# Nanobody substitutions at the surface of an actinomycete glyoxalase

The target was a glyoxalase from Actinomycetes, possibly a single domain of the protein. The binder was a nanobody (VHH) of 115 residues.

Target sequence: MRLHHVQVGCPRGGEDDARRFYGEGLGMVEVDKPPLLAGRGGCWFRSYADDRAGGRVVAAEIHVGVDVPATPGRRAHPALVVDHVQELEDIARRLRDLGFVVDTTERHTFPGYERFHAVDAAGNRVEVMAEAGAGRSGDR

Starting design: QLQLVESGGGLVQAGGSMRLSCAASRNFNIYSMGWHRQAPGKQRELVAKIFGWYPYYADSVKGRFTISRDNTKNTVYLQMNSLKVEDTAVYYCAALEISDGEDYWGQGTQVTVSS

The site centred on the target's strands and connecting turn from His117 to Arg125. Around them lay the loop from Gly99 to Glu106, another loop bearing Pro72, Arg74 and Arg75, and a patch containing Pro11 and the helical Asp17. Residues are numbered sequentially along each chain, without an antibody numbering scheme. All structures and outcomes were computed predictions, and none was measured.

Each variant was made from, and compared with, the best design up to that point, here called the working design.

## 1. Gly52Val

Gly52Val, in CDR2, scored below the starting design. The glycine had made only light contact with the target's Val119, Asp120, Ala121 and Gly123, and with valine the complex could not be modelled reliably. A branched side chain may be hard to accommodate so close to this turn.

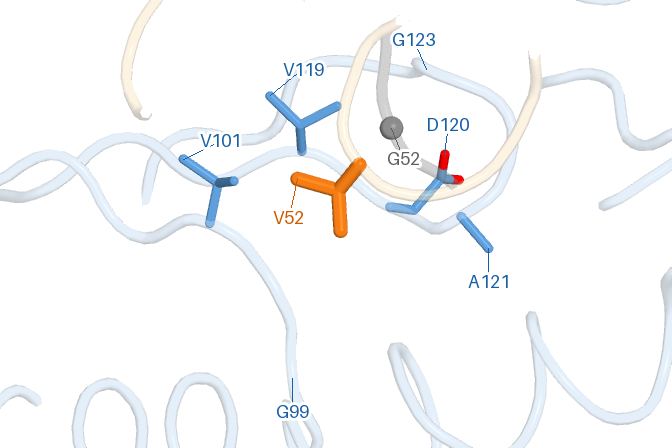
Gly52Val laid onto the earlier pose near target Val119, Ala121 and Gly123, with the old residue gray, the new one orange and the target's residues blue. The close-ups each come from a single predicted structure, whose polar contacts are dashed; the discussion ignores those that don't recur across predictions.

## 2. Trp53Ile

The neighbouring CDR2 substitution, Trp53Ile, underperformed in silico. Tryptophan had rested against target Asp17, Gly99, Phe100 and Ala121, hydrogen bonding to the backbones of Gly99 and Ala121. The variant had no dependable binding geometry, perhaps because isoleucine cannot span the surface that an indole ring covers.

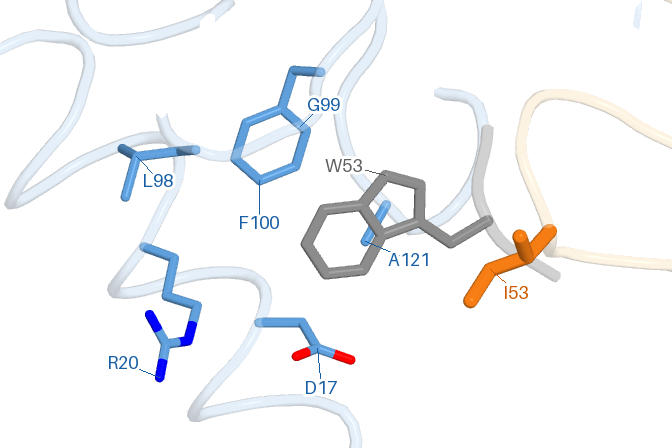
Trp53Ile superimposed on the earlier pose, beside target Asp17, Gly99, Phe100 and Ala121.

## 3. Tyr31Ile

With Tyr31Ile in CDR1, the modelled interface improved, and this variant became the working design. Tyrosine had found no consistent partner, whereas isoleucine settled against target Val119 and Gly123, suggesting that a compact aliphatic group suits this nonpolar patch.

The binder's Asn29 also gained contact with target Val101 and Asp103, and its Glu97 no longer sat near the like-charged Asp103. In exchange, binder Ile30 lost its packing against that aspartate, and Trp53 lost its hydrogen bond to target Gly99.

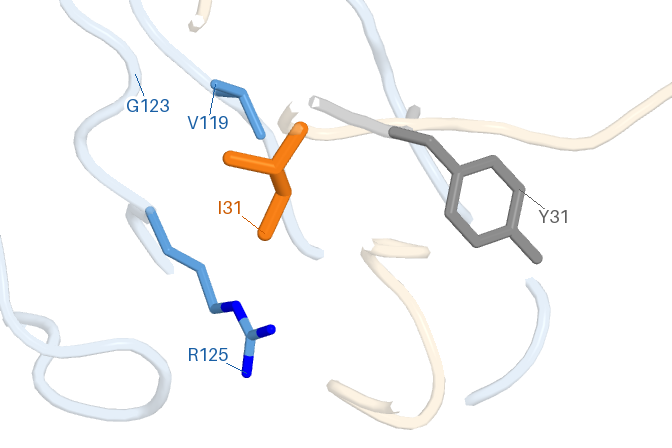
Tyr31Ile near target Val119, Gly123 and Arg125, with the old binder laid onto the new pose.

## 4. Ser99Glu

The CDR3 variant Ser99Glu was predicted to bind more weakly than the working design. Serine had only grazed target Asp103, Thr105 and Glu106. Glutamate formed a salt bridge with target Arg125 and hydrogen bonds to His117 and Arg75, but brought negative charge close to Asp103 and Glu106. The binder's Ile98 also lost its backbone hydrogen bond to Arg125. These costs probably outweighed the gains.

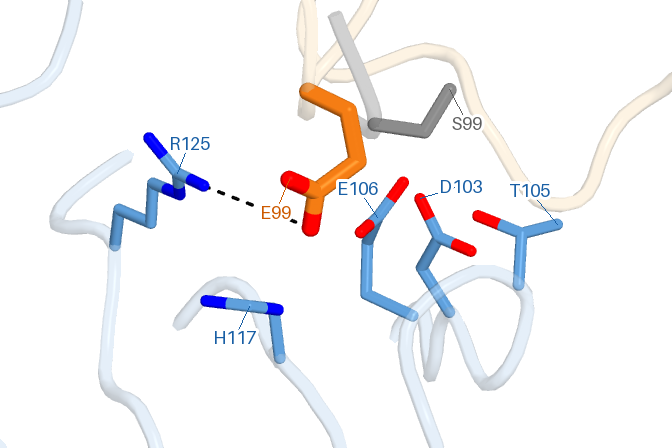
Ser99Glu with target Asp103, Glu106, His117 and Arg125.

## 5. Gly52Gln

Gly52Gln scored below the working design. Glutamine lay against target Val119 and Ala121, and contacts appeared elsewhere, including a salt bridge from binder Glu102 to target Arg75. The contacts do not explain the decline.

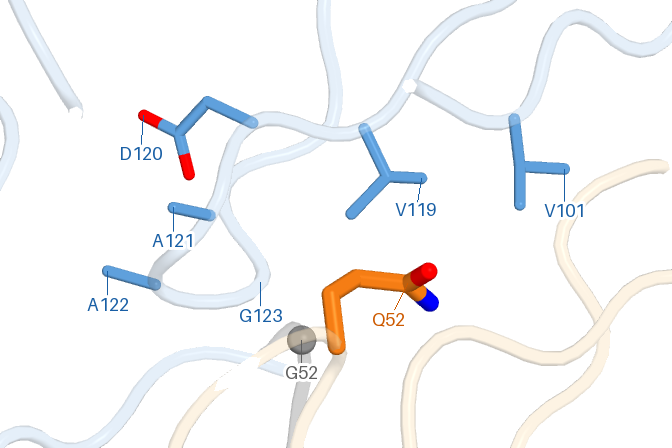
Gly52Gln beside the target segment from Val119 to Gly123.

## 6. Trp53Arg

The modelled interface deteriorated sharply with Trp53Arg. No reliable arrangement replaced the one in which tryptophan covered target Gly99, Phe100 and Ala121. Although target Asp17 offered an opposite charge, a flexible cation apparently could not stand in for the broad aromatic ring.

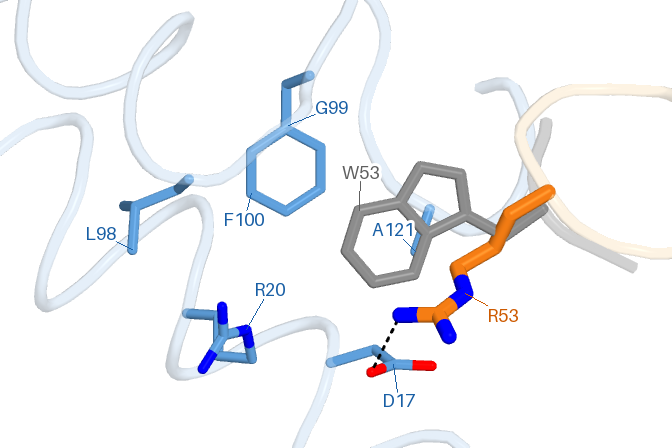
Trp53Arg among target Asp17, Arg20, Phe100 and Ala121.

## 7. Ser99Tyr

Ser99Tyr underperformed the working design in silico. Unlike the loosely engaged serine, tyrosine pressed against target Asp103, Thr105, Glu106 and His117, with hydrogen bonds to His117 and the loop backbone. These additions leave the result unexplained, though fitting a rigid ring here may carry a cost.

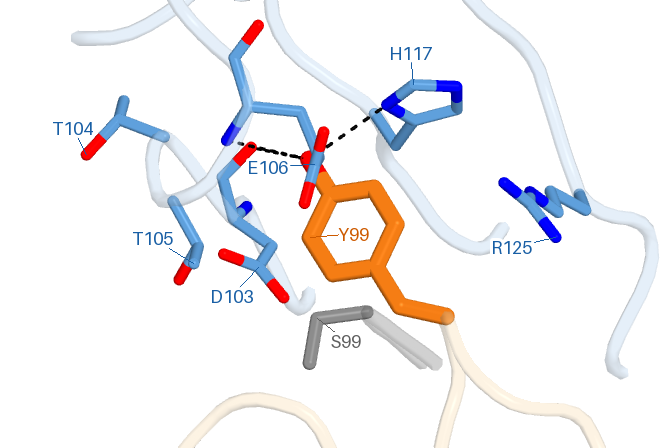
Ser99Tyr with target Asp103, Thr105, Glu106 and His117.

## 8. Ser99Gly

Ser99Gly scored about level with the working design and was not carried forward. Glycine merely brushed target Arg75 and Arg125. Binder Asn29 lost contact with target Val101, and Ile98 lost its backbone hydrogen bond to Arg125, without evident penalty. The serine side chain thus seemed to contribute little.

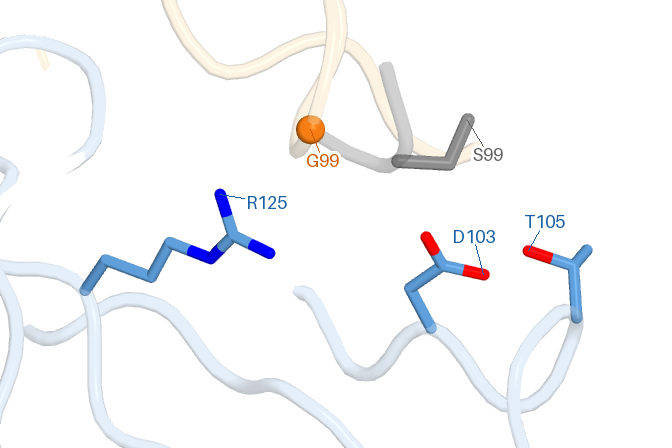
Ser99Gly near target Asp103, Thr105 and Arg125.

## 9. Ile30Trp

Predicted binding was essentially unchanged by Ile30Trp in CDR1, so isoleucine stayed. It had only skimmed target Val101, and tryptophan made no persistent contact, as would be expected at the edge of an interface. A new salt bridge between binder Glu102 and target Arg75 brought no net advantage.

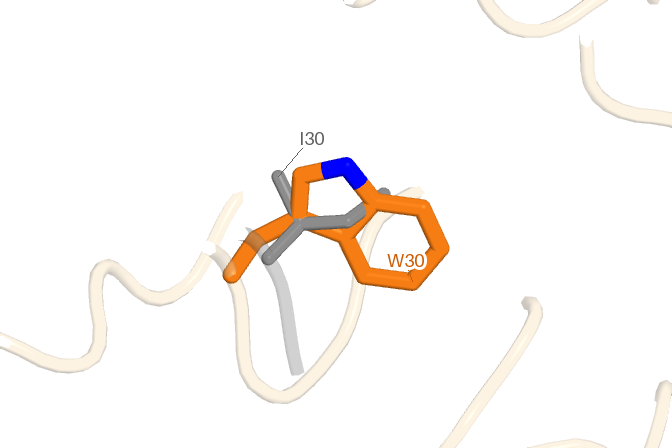
Ile30Trp, with no target residue close enough to be drawn.

## 10. Phe51Val

The CDR2 variant Phe51Val was predicted to bind more tightly and became the working design. Phenylalanine had contacted target Pro72 and Gly123, while valine kept only Pro72, and binder Asn29 lost its packing against target Val101. Lost contacts do not account for a gain, but the smaller side chain may have let CDR2 seat more comfortably.

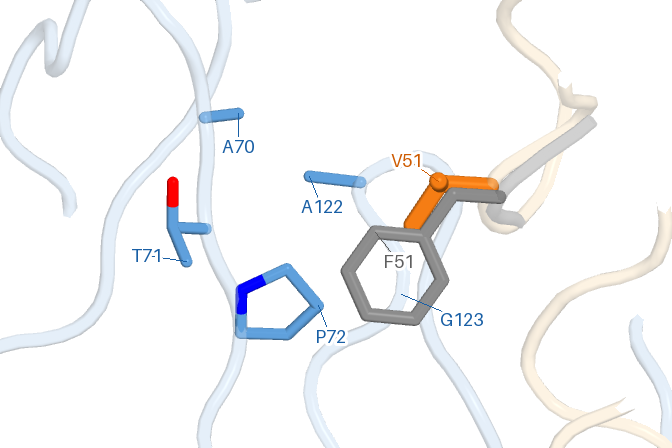
Phe51Val beside target Pro72 and Gly123.

## 11. Ser99Met

Ser99Met scored above the working design and was carried forward. Where serine had made glancing contacts, methionine lay along target Asp103, Glu106, His117 and Arg125, and its backbone hydrogen bonded to Arg125. Binder Asn29 also regained target Val101. A flexible, uncharged chain plausibly filled this space without the repulsion of glutamate or the rigid bulk of tyrosine.

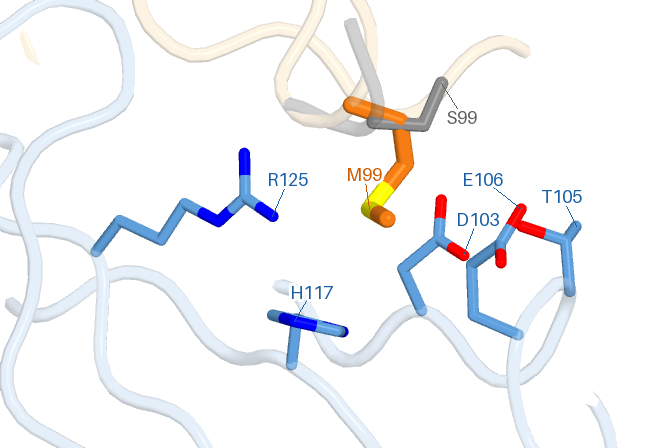
Ser99Met among target Asp103, Glu106, His117 and Arg125.

## 12. Gly52Arg

Gly52Arg scored far below the working design. Arginine reached target Val101, Val119 and Ala121, and binder Tyr56 met target Ala70. In CDR3, however, Ile98 lost its packing against target Asp103, His117 and Ala118. Making room for a long side chain in place of glycine may have disturbed the fit of this other loop.

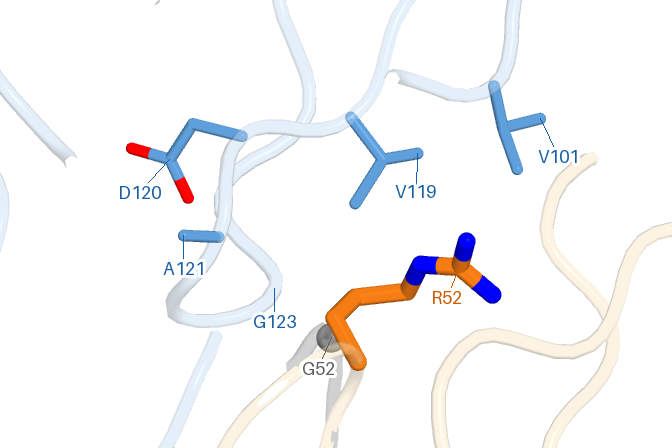
Gly52Arg with target Val101, Val119 and Ala121.

## 13. Tyr54Arg

The CDR2 variant Tyr54Arg was predicted to bind much more weakly. Tyrosine had nestled against target Pro11, Asp17, Ala121 and Ala122 and hydrogen bonded to Asp17. With arginine, the binder could not be placed with confidence. The site appears to favor a ring with a polar tip over a simple countercharge to the aspartate.

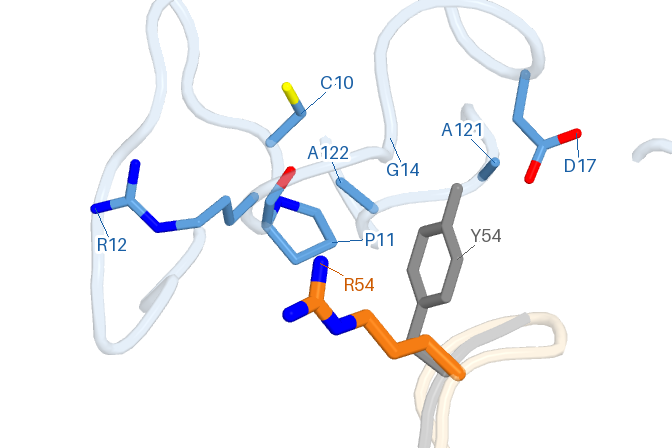
Tyr54Arg overlaid on the earlier pose, near target Pro11, Asp17, Ala121 and Ala122.

## 14. Met99Asp

With Met99Asp, the modelled interface deteriorated. Aspartate hydrogen bonded to target Thr105 but gave up methionine's packing and its backbone bond to Arg125. It also sat close to target Asp103, supporting the inference that this acidic loop disfavors negative charge at binder position 99.

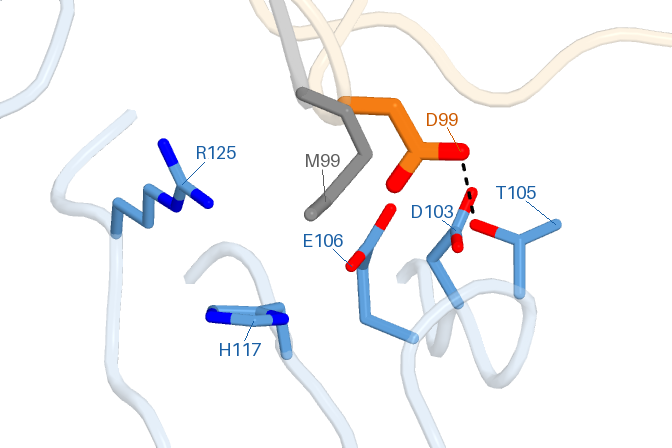
Met99Asp near target Asp103, Thr105, Glu106 and Arg125.

## 15. Ile98Asn

Ile98Asn, in CDR3, underperformed by a wide margin in silico. Isoleucine had fitted against target Asp103, His117, Ala118, Val119 and Arg125. Asparagine, similar in size but polar, kept only the backbone hydrogen bond to Arg125, which points to nonpolar packing as the main contribution of this position.

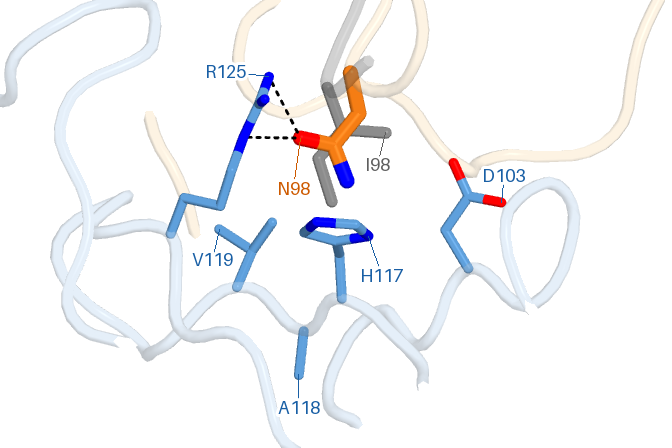
Ile98Asn with target Asp103, His117, Ala118, Val119 and Arg125.

## 16. Gly52Tyr

Gly52Tyr scored far below the working design. Glycine had sat lightly against target Asp120, Ala121 and Gly123, and tyrosine yielded no trustworthy model of the complex. Every replacement tried here fared worse, the largest most severely, consistent with limited space or a backbone shape that needs glycine.

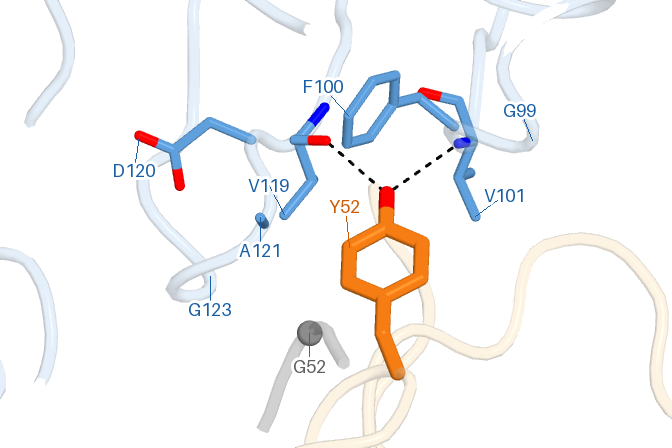
Gly52Tyr near target Val119, Asp120, Ala121 and Gly123.

## 17. Val51Trp

The modelled interface deteriorated greatly with Val51Trp, and valine was retained. Tryptophan kept the contact with target Pro72, added Thr71 and Gly123, and hydrogen bonded to the Gly123 backbone. Binder Lys49 gained a hydrogen bond to Thr71, but Ile31 lost its contact with Gly123. The large ring may have won its contacts at the expense of the overall fit.

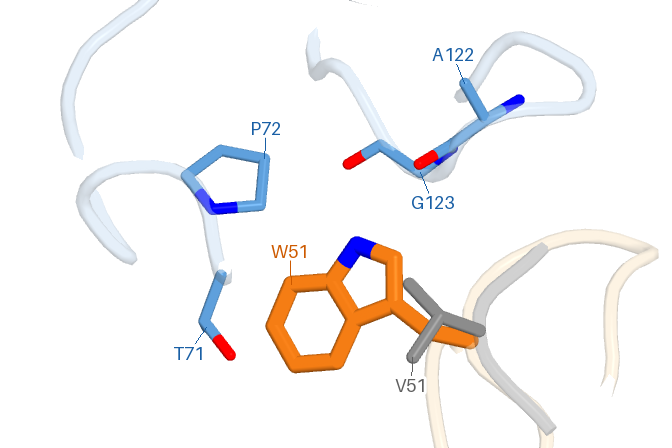
Val51Trp beside target Thr71, Pro72 and Gly123.

## The final design and what the predictions favor

The best design carried Tyr31Ile + Phe51Val + Ser99Met. It scored far above the starting design, and its interface was predicted with confidence.

Final sequence: QLQLVESGGGLVQAGGSMRLSCAASRNFNIISMGWHRQAPGKQRELVAKIVGWYPYYADSVKGRFTISRDNTKNTVYLQMNSLKVEDTAVYYCAALEIMDGEDYWGQGTQVTVSS

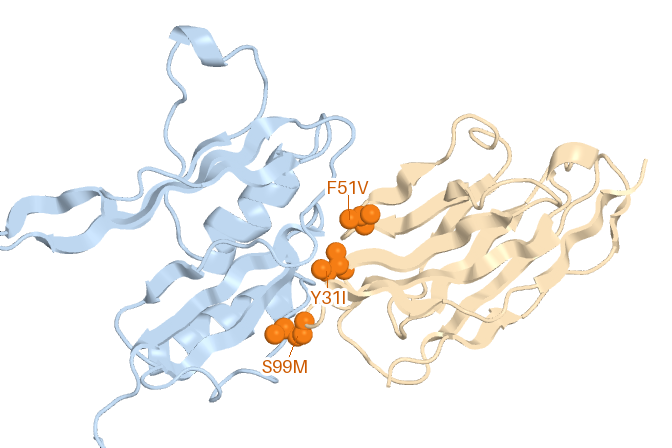
The whole final complex, with the target pale blue, the binder pale orange and the side chains of Tyr31Ile + Phe51Val + Ser99Met as orange spheres.

The predictions favor a binder anchored by both CDR2 and CDR3. In CDR2, the aromatic Trp53 and Tyr54 cover the surface around target Asp17 and Ala121, supported by glycine at position 52 and a small nonpolar residue at 51 against target Pro72. In CDR3, hydrophobic Ile98 and flexible, neutral Met99 engage target His117, Arg125 and the adjoining acidic loop. CDR1 does best with a compact aliphatic residue at 31, while position 30 appears tolerant. Binder Asn29 against target Val101 and Asp103, and the binder's own Leu96, Gly101 and Asp103 around target Arg74, complete the modelled interface, although these positions were not varied.

The predictions disfavor a side chain at binder position 52, bulky rings at 51, loss of the aromatics at 53 and 54, a polar replacement at 98, and an acid or tyrosine at 99. Additional contacts alone were a poor guide, and the modelled interface was best where each side chain appeared to match the space and chemistry available to it.